# Editing a nanobody against a helix-turn-helix regulator

The target is a helix-turn-helix transcriptional regulator from Paenibacillaceae, possibly a single domain of the full protein. The site is a largely hydrophobic helical face near its C-terminus, together with neighboring loops.

Target sequence: MLGHVLIPENIGSTGSPDALTHAEREVLQLLAKEKTNKEIALELAISQRTVEYHLASINQKLGVKTRIGAIVKGFELGLLF

Starting nanobody (VHH) sequence: QVQLQESGGGLVQAGGSLRLSCAASGNTSSISIMGWYRQAPGKEREFVAAILRSGITNYADSVKGRFTISRDNAKNTVYLQMNSLKPEDTAVYYCASGARRYWGQGTQVTVSS

In silico complex, binder last:
Amino acid sequence: MLGHVLIPENIGSTGSPDALTHAEREVLQLLAKEKTNKEIALELAISQRTVEYHLASINQKLGVKTRIGAIVKGFELGLLF
Amino acid sequence: QVQLQESGGGLVQAGGSLRLSCAASGNTSSISIMGWYRQAPGKEREFVAAILRSGITNYADSVKGRFTISRDNAKNTVYLQMNSLKPEDTAVYYCASGARRYWGQGTQVTVSS
């Protein structure tokens, strides 16, 4: 998704700076499957450093401090699929 | 391709207990997180509790200390033990897997005073 524009892909709010990007949602999905940063990096073909960057952004946007917090908050908010 | 079936709801007096079950079937190998939401009449569906395949749990503040979520990975079944029930717990309880991609049909819990 993202699919552009039709269904606001950044919902949690339309136009909100706190909405997760597509990359962040992909990382969050793999995190919810309890993948390590290394496994996420491998699956998405990105560096482990980039995974860490996305996780920090997810934590900030979701208002959480831990990877478990991010997983549960994502489930609570309906962001996981 | 995942089906969720809730059971265990009913009518109970305040202070009582109920145990809900949610059996997952179909292509369950991809299920990592399962949980419960509830929806009271005229209200939005709200988070109740979640559990990871590893057994890590989280609860909404309103149910902490009263509800316990657990899972049996071999049976692909999640349970919600609800103790010290209050009238405000009255709702349809939905089992969910993933980002609400898979939902059960719901089971009614009614707590009378």
């Amino acid at each position: 998704m993202l699919g552009h524009v039709l269904i606001p892909e950044n919902i949690g709010s339309t136009g909100s700076p706190d909405a997760l990007t597509h990359a962040e949602r992909e990382v969050l999905q793999l995190l919810a499957k309890e993948k390590t940063n290394k496994e996420i990096a491998l699956e998405l073909a990105i560096s482990q450093r980039t995974v860490e960057y996305h996780l920090a952004s997810i934590n900030q946007k979701l208002g959480v401090k831990t990877r478990i917090g991010a997983i549960v908050k994502g489930f609570e908010l309906g962001l996981l699929f | 391709q995942v089906q969720l079936q809730e059971s265990g709801g009913g009518l109970v007096q305040a202070g009582g207990s109920l145990r809900l079950s949610c059996a997952a079937s179909g292509n369950t190998s991809s299920i990592s997180i399962m949980g419960w939401y509830r929806q009271a009449p005229g209200k939005e569906r709200e988070f109740v509790a979640a559990i990871l395949r590893s057994g890590i749990t989280n609860y909404a503040d309103s149910v902490k200390g009263r509800f316990t979520i657990s899972r049996d990975n071999a049976k692909n079944t999640v349970y919600l033990q609800m103790n010290s029930l209050k009238p405000e717990d009255t709702a349809v309880y939905y089992c969910a897997s993933g980002a609400r991609r898979y939902w059960g049909q719901g089971t009614q819990v009614t707590v009378s005073s």

All structures and outcomes here are computed rather than measured, with binding predicted from a model's score for the interface. Numbering is sequential along each chain and follows no antibody scheme.

At the start, target F75 lies among binder I33 (CDR1), A50 (CDR2), A96 (CDR3) and framework residues Y37 and F47. In CDR2, L52 and I56 cover target I68, while N58 meets target V72. Each trial edits the best binder so far, called the working design.

## Trial 1

G35N in CDR1 and A50L in CDR2 together score below the starting design. Originally A50 rests against target F75 and G35 just reaches it; the variant has no reliable pose. Larger side chains may crowd the space that the target's ring occupies.

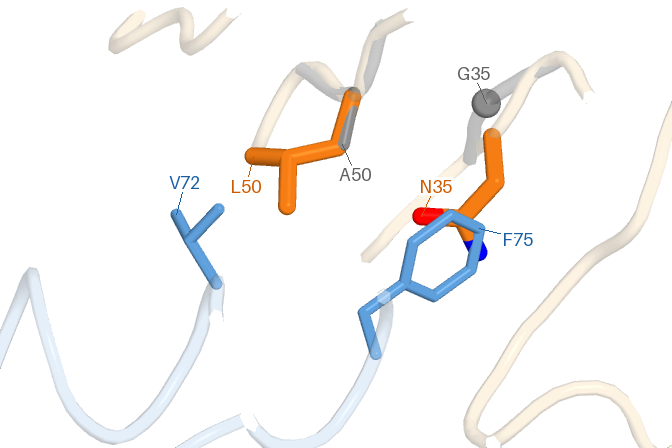
A50L and G35N overlaid on the earlier pose, with old side chains gray, new ones orange, and target V72 and F75 blue. The close-ups each come from a single predicted structure, whose polar contacts are dashed; the text counts only contacts that most of the models share.

## Trial 2

Pairing G35A with A99Y in CDR3 is expected to hurt. G35 grazes target F75 and A99 grazes target F81, but after the edits the binder cannot be placed with confidence. Even a methyl group may be too much at position 35, though the bulky tyrosine could also be responsible.

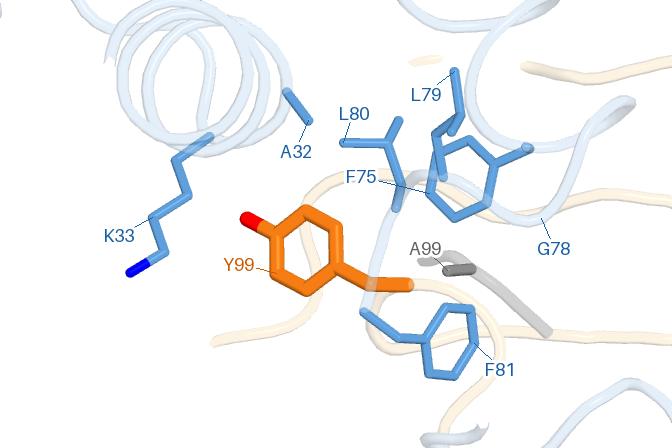
A99Y with target residues including K33, F75 and F81.

## Trial 3

The CDR1 edits S32G and G35S are inferior by the score. S32 has only a glancing contact with target A32, and the variant's pose is uncertain. Asparagine, alanine and serine at position 35 have now all accompanied a loss, suggesting that target F75 needs the room glycine leaves.

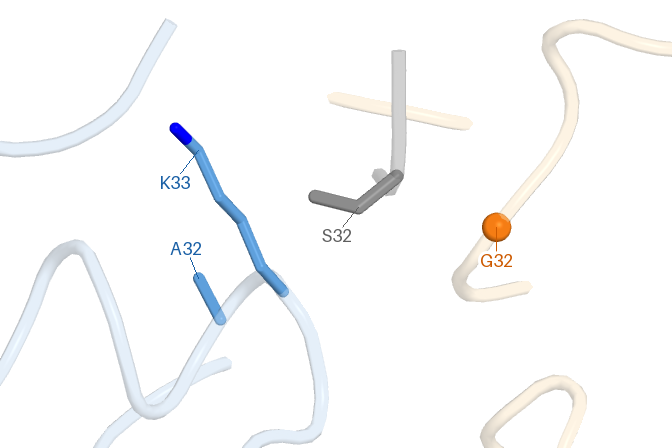
S32G beside target A32 and K33.

## Trial 4

With S32I and I56T, the binder scores below the working design. No dependable pose emerges. Threonine is shorter and more polar than the isoleucine that lies against target I68, so it may cover that residue poorly, but its effect cannot be separated from the added bulk at position 32.

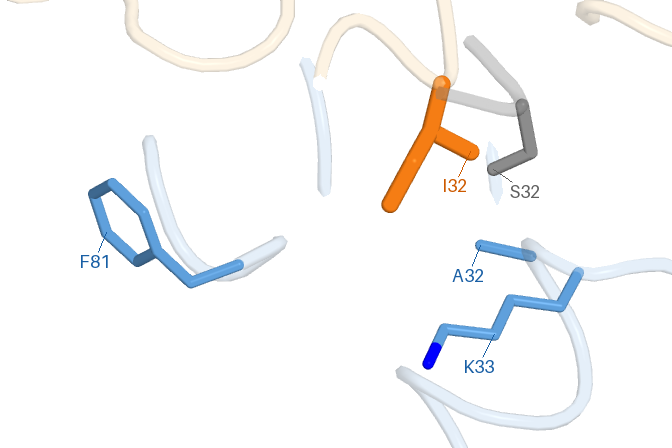
S32I with target A32, K33 and F81.

## Trial 5

I33V in CDR1 plus R100F in CDR3 is expected to hurt. I33 sits against target I71 and F75, whereas R100 has no consistent partner. Trimming a carbon from I33 could loosen that hydrophobic fit, although the variant gives no trustworthy pose to confirm it.

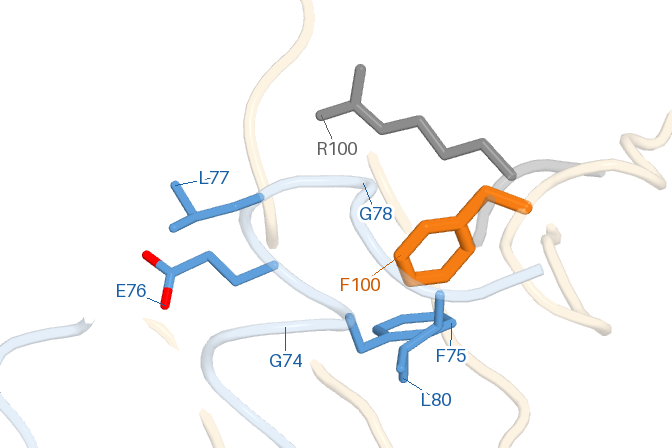
R100F overlaid on the earlier pose, with target F75, E76, G78 and L80.

## Trial 6

S32G combined with A99S scores above the working design, and both edits are carried forward. G32 brushes target K33 and E34 as well as A32, while position 99 trades a faint contact with target F81 for one with K33. The backbone of binder R53 gains a hydrogen bond to target E34. Glycine may let the binder settle closer here, and its presence in this gain points to G35S as the likelier problem in trial 3.

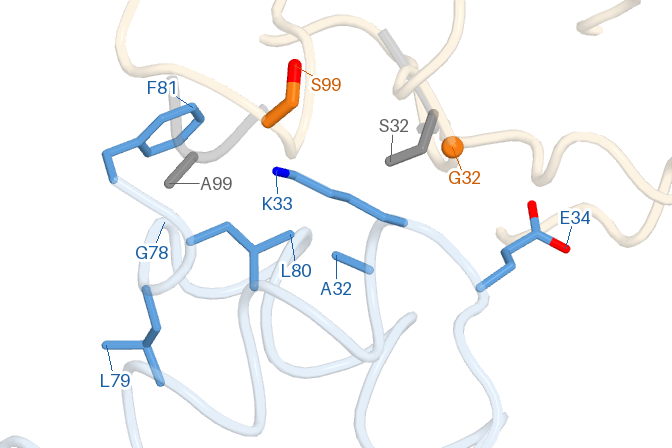
S32G and A99S with target residues including A32, K33, E34 and F81.

## Trial 7

The I33F and R100G variant is far inferior by the score. In the working design, I33 nestles against target I71, V72 and F75 and shares a backbone hydrogen bond with target A32; R100 only skims target F81. The new pose is unreliable, but an aromatic ring plausibly overfills the space at position 33.

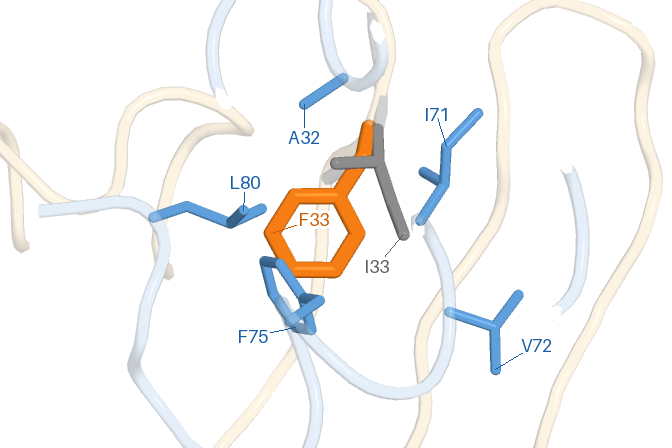
I33F overlaid on the earlier pose, with target A32, I71, V72 and F75.

## Trial 8

In CDR2, R53P with I56A is expected to hurt. Proline has no backbone NH to donate, and position 53 loses its hydrogen bond and most of its contact with target E34. A56 still meets target I68, and the binder shifts so that L52 reaches target I71. The lost bond is a plausible cause, though the smaller residue at 56 may contribute.

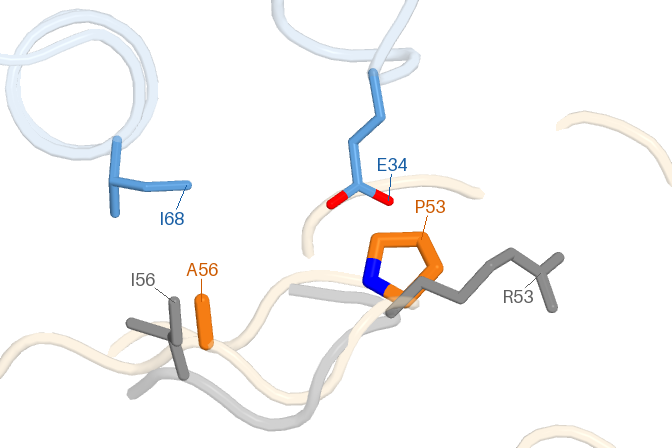
R53P and I56A beside target E34 and I68.

## Trial 9

L52V in CDR2 and G98I in CDR3 score far below the working design. L52 lies against target E34 and I68, and G98 lightly touches target A32, F75 and L80. With no credible pose for the variant, either reduced packing at 52 or crowding at 98 could explain the drop.

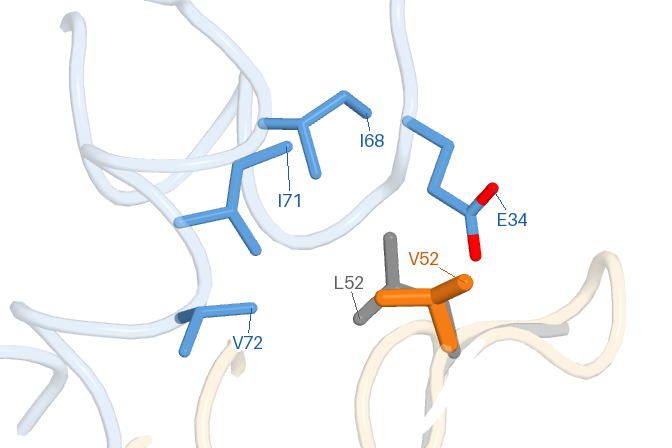
L52V overlaid on the earlier pose, with target E34, I68, I71 and V72.

## Trial 10

G32I with I56T is inferior by the score. As in trial 4, this pair of residues leaves the binder's placement unresolved. Isoleucine may sit badly beside the charged target K33 and E34, or threonine may be a poor partner for target I68.

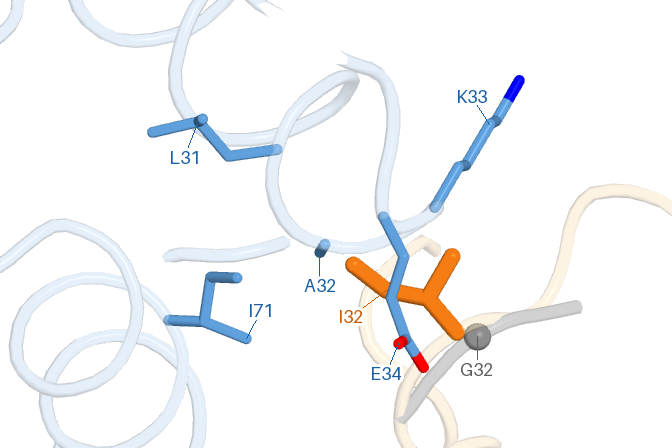
G32I overlaid on the earlier pose, with target A32, K33, E34 and I71.

## Trial 11

The CDR3 edits G98S and R101K are expected to help, and both enter the working design. Where glycine made only light contacts, S98 rests on target A32 and hydrogen-bonds to its backbone. K101 touches target F81 less than arginine did. The added bond from a small polar side chain seems the likelier source of the gain.

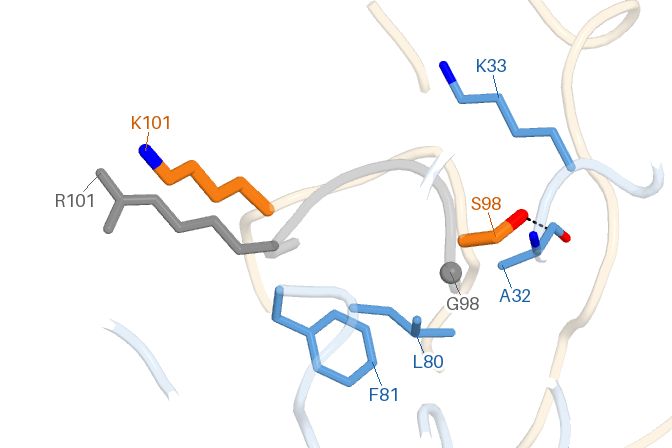
G98S and R101K with target A32, K33, L80 and F81.

## Trial 12

Introducing I33R and S99P leaves the binder far below the working design in score. Arginine brings a charge to where I33 contacts the nonpolar target I71 and F75, and proline constrains CDR3 where S99 grazes target K33. Either could be disruptive, and the pose is too uncertain to tell.

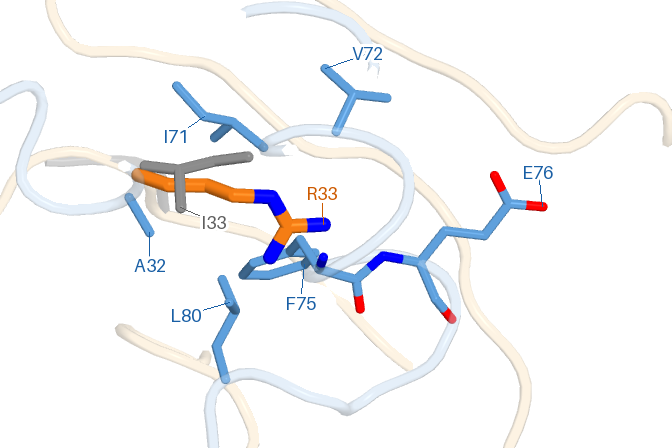
I33R overlaid on the earlier pose, with target A32, I71, V72 and F75.

## Trial 13

N58L in CDR2 together with S99P is expected to hurt considerably. Leucine extends position 58 from target V72 to I68, I71 and F75, while P99 has no stable partner. The binder shifts, bringing I33 onto target F81 and letting S54 hydrogen-bond to target E34. However, I33 loses target I71 and its backbone bond to target A32, and Y37 no longer packs against target F75. The new contacts apparently fail to make up for the disturbed core.

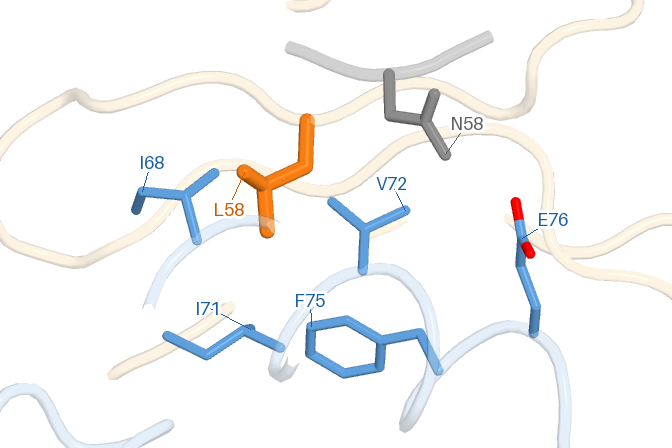
N58L with target I68, I71, V72, F75 and E76.

## Trial 14

L52V with the CDR3 edit A96P is superior by the score, so both are kept. V52 retains target I68 but gives up E34 and I71, and P96 contacts target F75 and F81 as alanine did. Binder I33 gains target V72 and Y37 bonds to the backbone of target E76, although S98 loses its hold on target A32. Proline may steady the base of CDR3 against the aromatic rings. Since valine is tolerated here, G98I becomes the main suspect in trial 9.

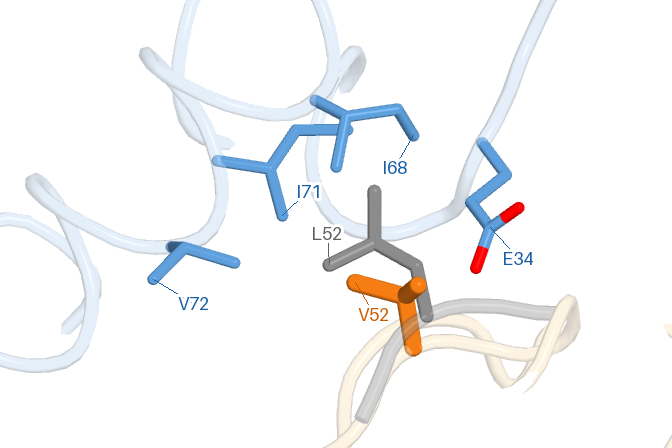
L52V with target E34, I68, I71 and V72.

## Trial 15

G32W and R53K score below the working design. Tryptophan lies across target A32, E34 and I71. K53 forms a salt bridge with target E34 but lacks arginine's hydrogen bonds to target K33 and E34. The pose moves, and I33 loses its packing and backbone bond with target A32. The large ring may displace CDR1, though neither edit is tested alone.

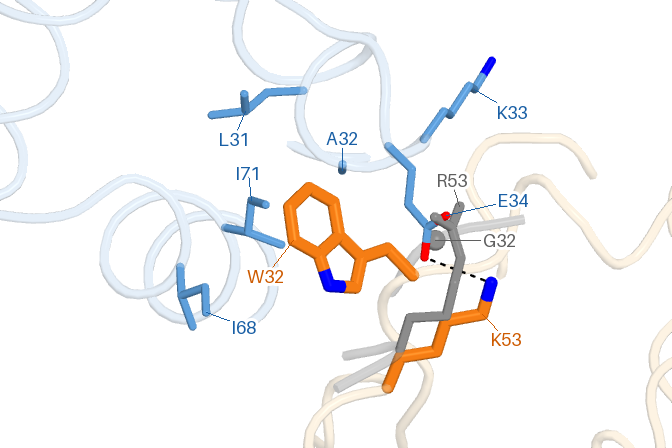
G32W and R53K with target residues including A32, K33, E34 and I71.

## Trial 16

Combining N58L with the reversion S98G is expected to hurt. L58 touches target V72 and E76 but cannot make asparagine's hydrogen bond to E76. Position 98 keeps its faint contacts with target L80 and F81, while R53 loses its packing against target E34. A polar group at 58 probably suits the nearby carboxylate better.

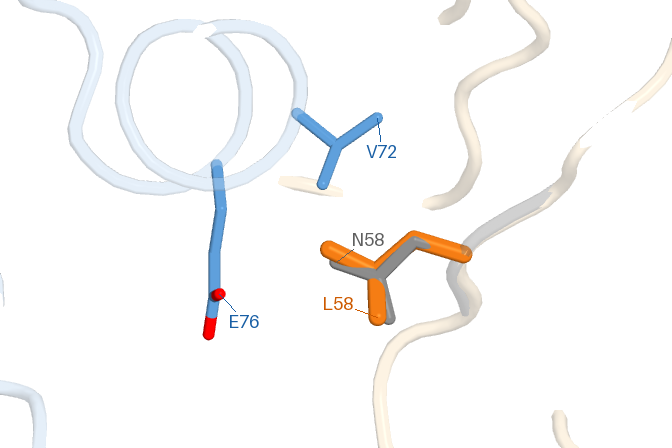
N58L beside target V72 and E76, with the old binder overlaid on the new pose.

## Trial 17

By the score, G32N with S99P is far inferior. N32 settles against target E34, and P99 reaches target F75 where serine had no steady contact. In the shifted pose, R53 exchanges its backbone bond to target E34 for a salt bridge, and I33 lets go of target A32. Every variant with P99 has fallen sharply, which casts suspicion on the proline.

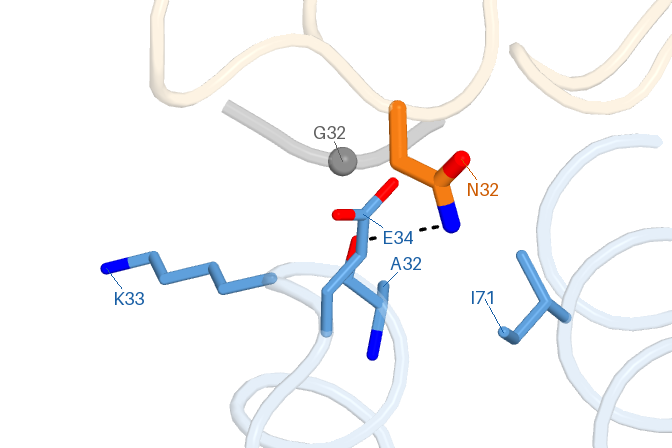
G32N with target A32, K33, E34 and I71.

## Trial 18

I33R and N58L together score far below the working design. The edits replace the hydrophobic side chain that meets target A32, I71, V72 and F75 with a charged one, and remove the amide that bonds to target E76. No convincing pose results, so these chemical mismatches are only a likely explanation.

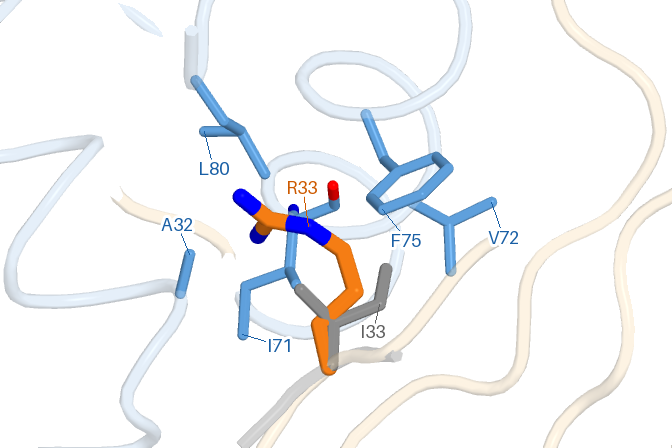
I33R overlaid on the earlier pose, with target A32, I71, V72, F75 and L80.

## Trial 19

G32N paired with N58S is expected to help, and both edits are adopted. N32 rests against target E34, which glycine only brushed. S58 keeps the hydrogen bond to target E76 while giving up V72. R53 trades its backbone bond to target E34 for a salt bridge, and I33 loses its contacts with target A32. The same exchange occurs in trial 17, so it does not explain the gain alone; the difference lies in having serine at 58, avoiding proline at 99, or both.

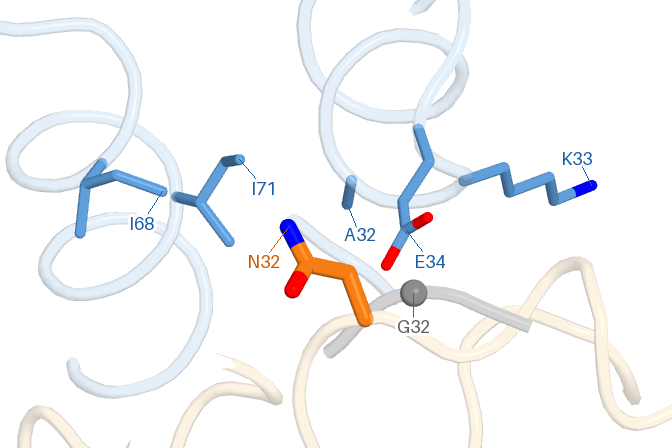
G32N with target A32, K33, E34, I68 and I71.

## The final design

The design from trial 19 is the best overall. It scores far above the start and has a confidently predicted interface. Its net edits are S32N, L52V, N58S, A96P, G98S, A99S and R101K.

Final sequence: QVQLQESGGGLVQAGGSLRLSCAASGNTSSINIMGWYRQAPGKEREFVAAIVRSGITSYADSVKGRFTISRDNAKNTVYLQMNSLKPEDTAVYYCPSSSRKYWGQGTQVTVSS

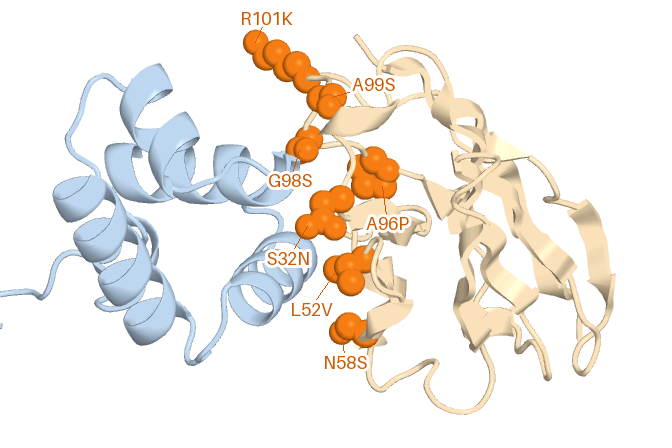
The whole final complex, with the target pale blue, the binder pale orange and side chains that differ from the start as orange spheres.

## What this target wants from a binder

The predictions favor a hydrophobic cradle for target F75, built from binder I33, Y37, F47, A50 and P96, with glycine at 35 apparently leaving room for the ring. I33 also covers target I71 and V72, and Y37 hydrogen-bonds to the target backbone at F75, E76 and G78. Binder Y37, P96 and framework W103 meet target F81, while an aliphatic residue at 52 covers target I68.

Around this core, the predictions favor polar partners for the target's glutamates: N32 and a positively charged R53 at target E34, and a small hydrogen-bonding side chain at 58 for target E76.

Because edits come in pairs, blame for any single one is inferred. The predictions most consistently disfavor replacing binder I33, adding a side chain at 35, shrinking I56, and placing leucine at 58 or proline at 99. Bulky hydrophobic residues at 32 or 98 and proline at 53 also accompany losses. Extra contact from a larger side chain does not ensure better predicted binding, particularly when the binder shifts and gives up contacts in the core.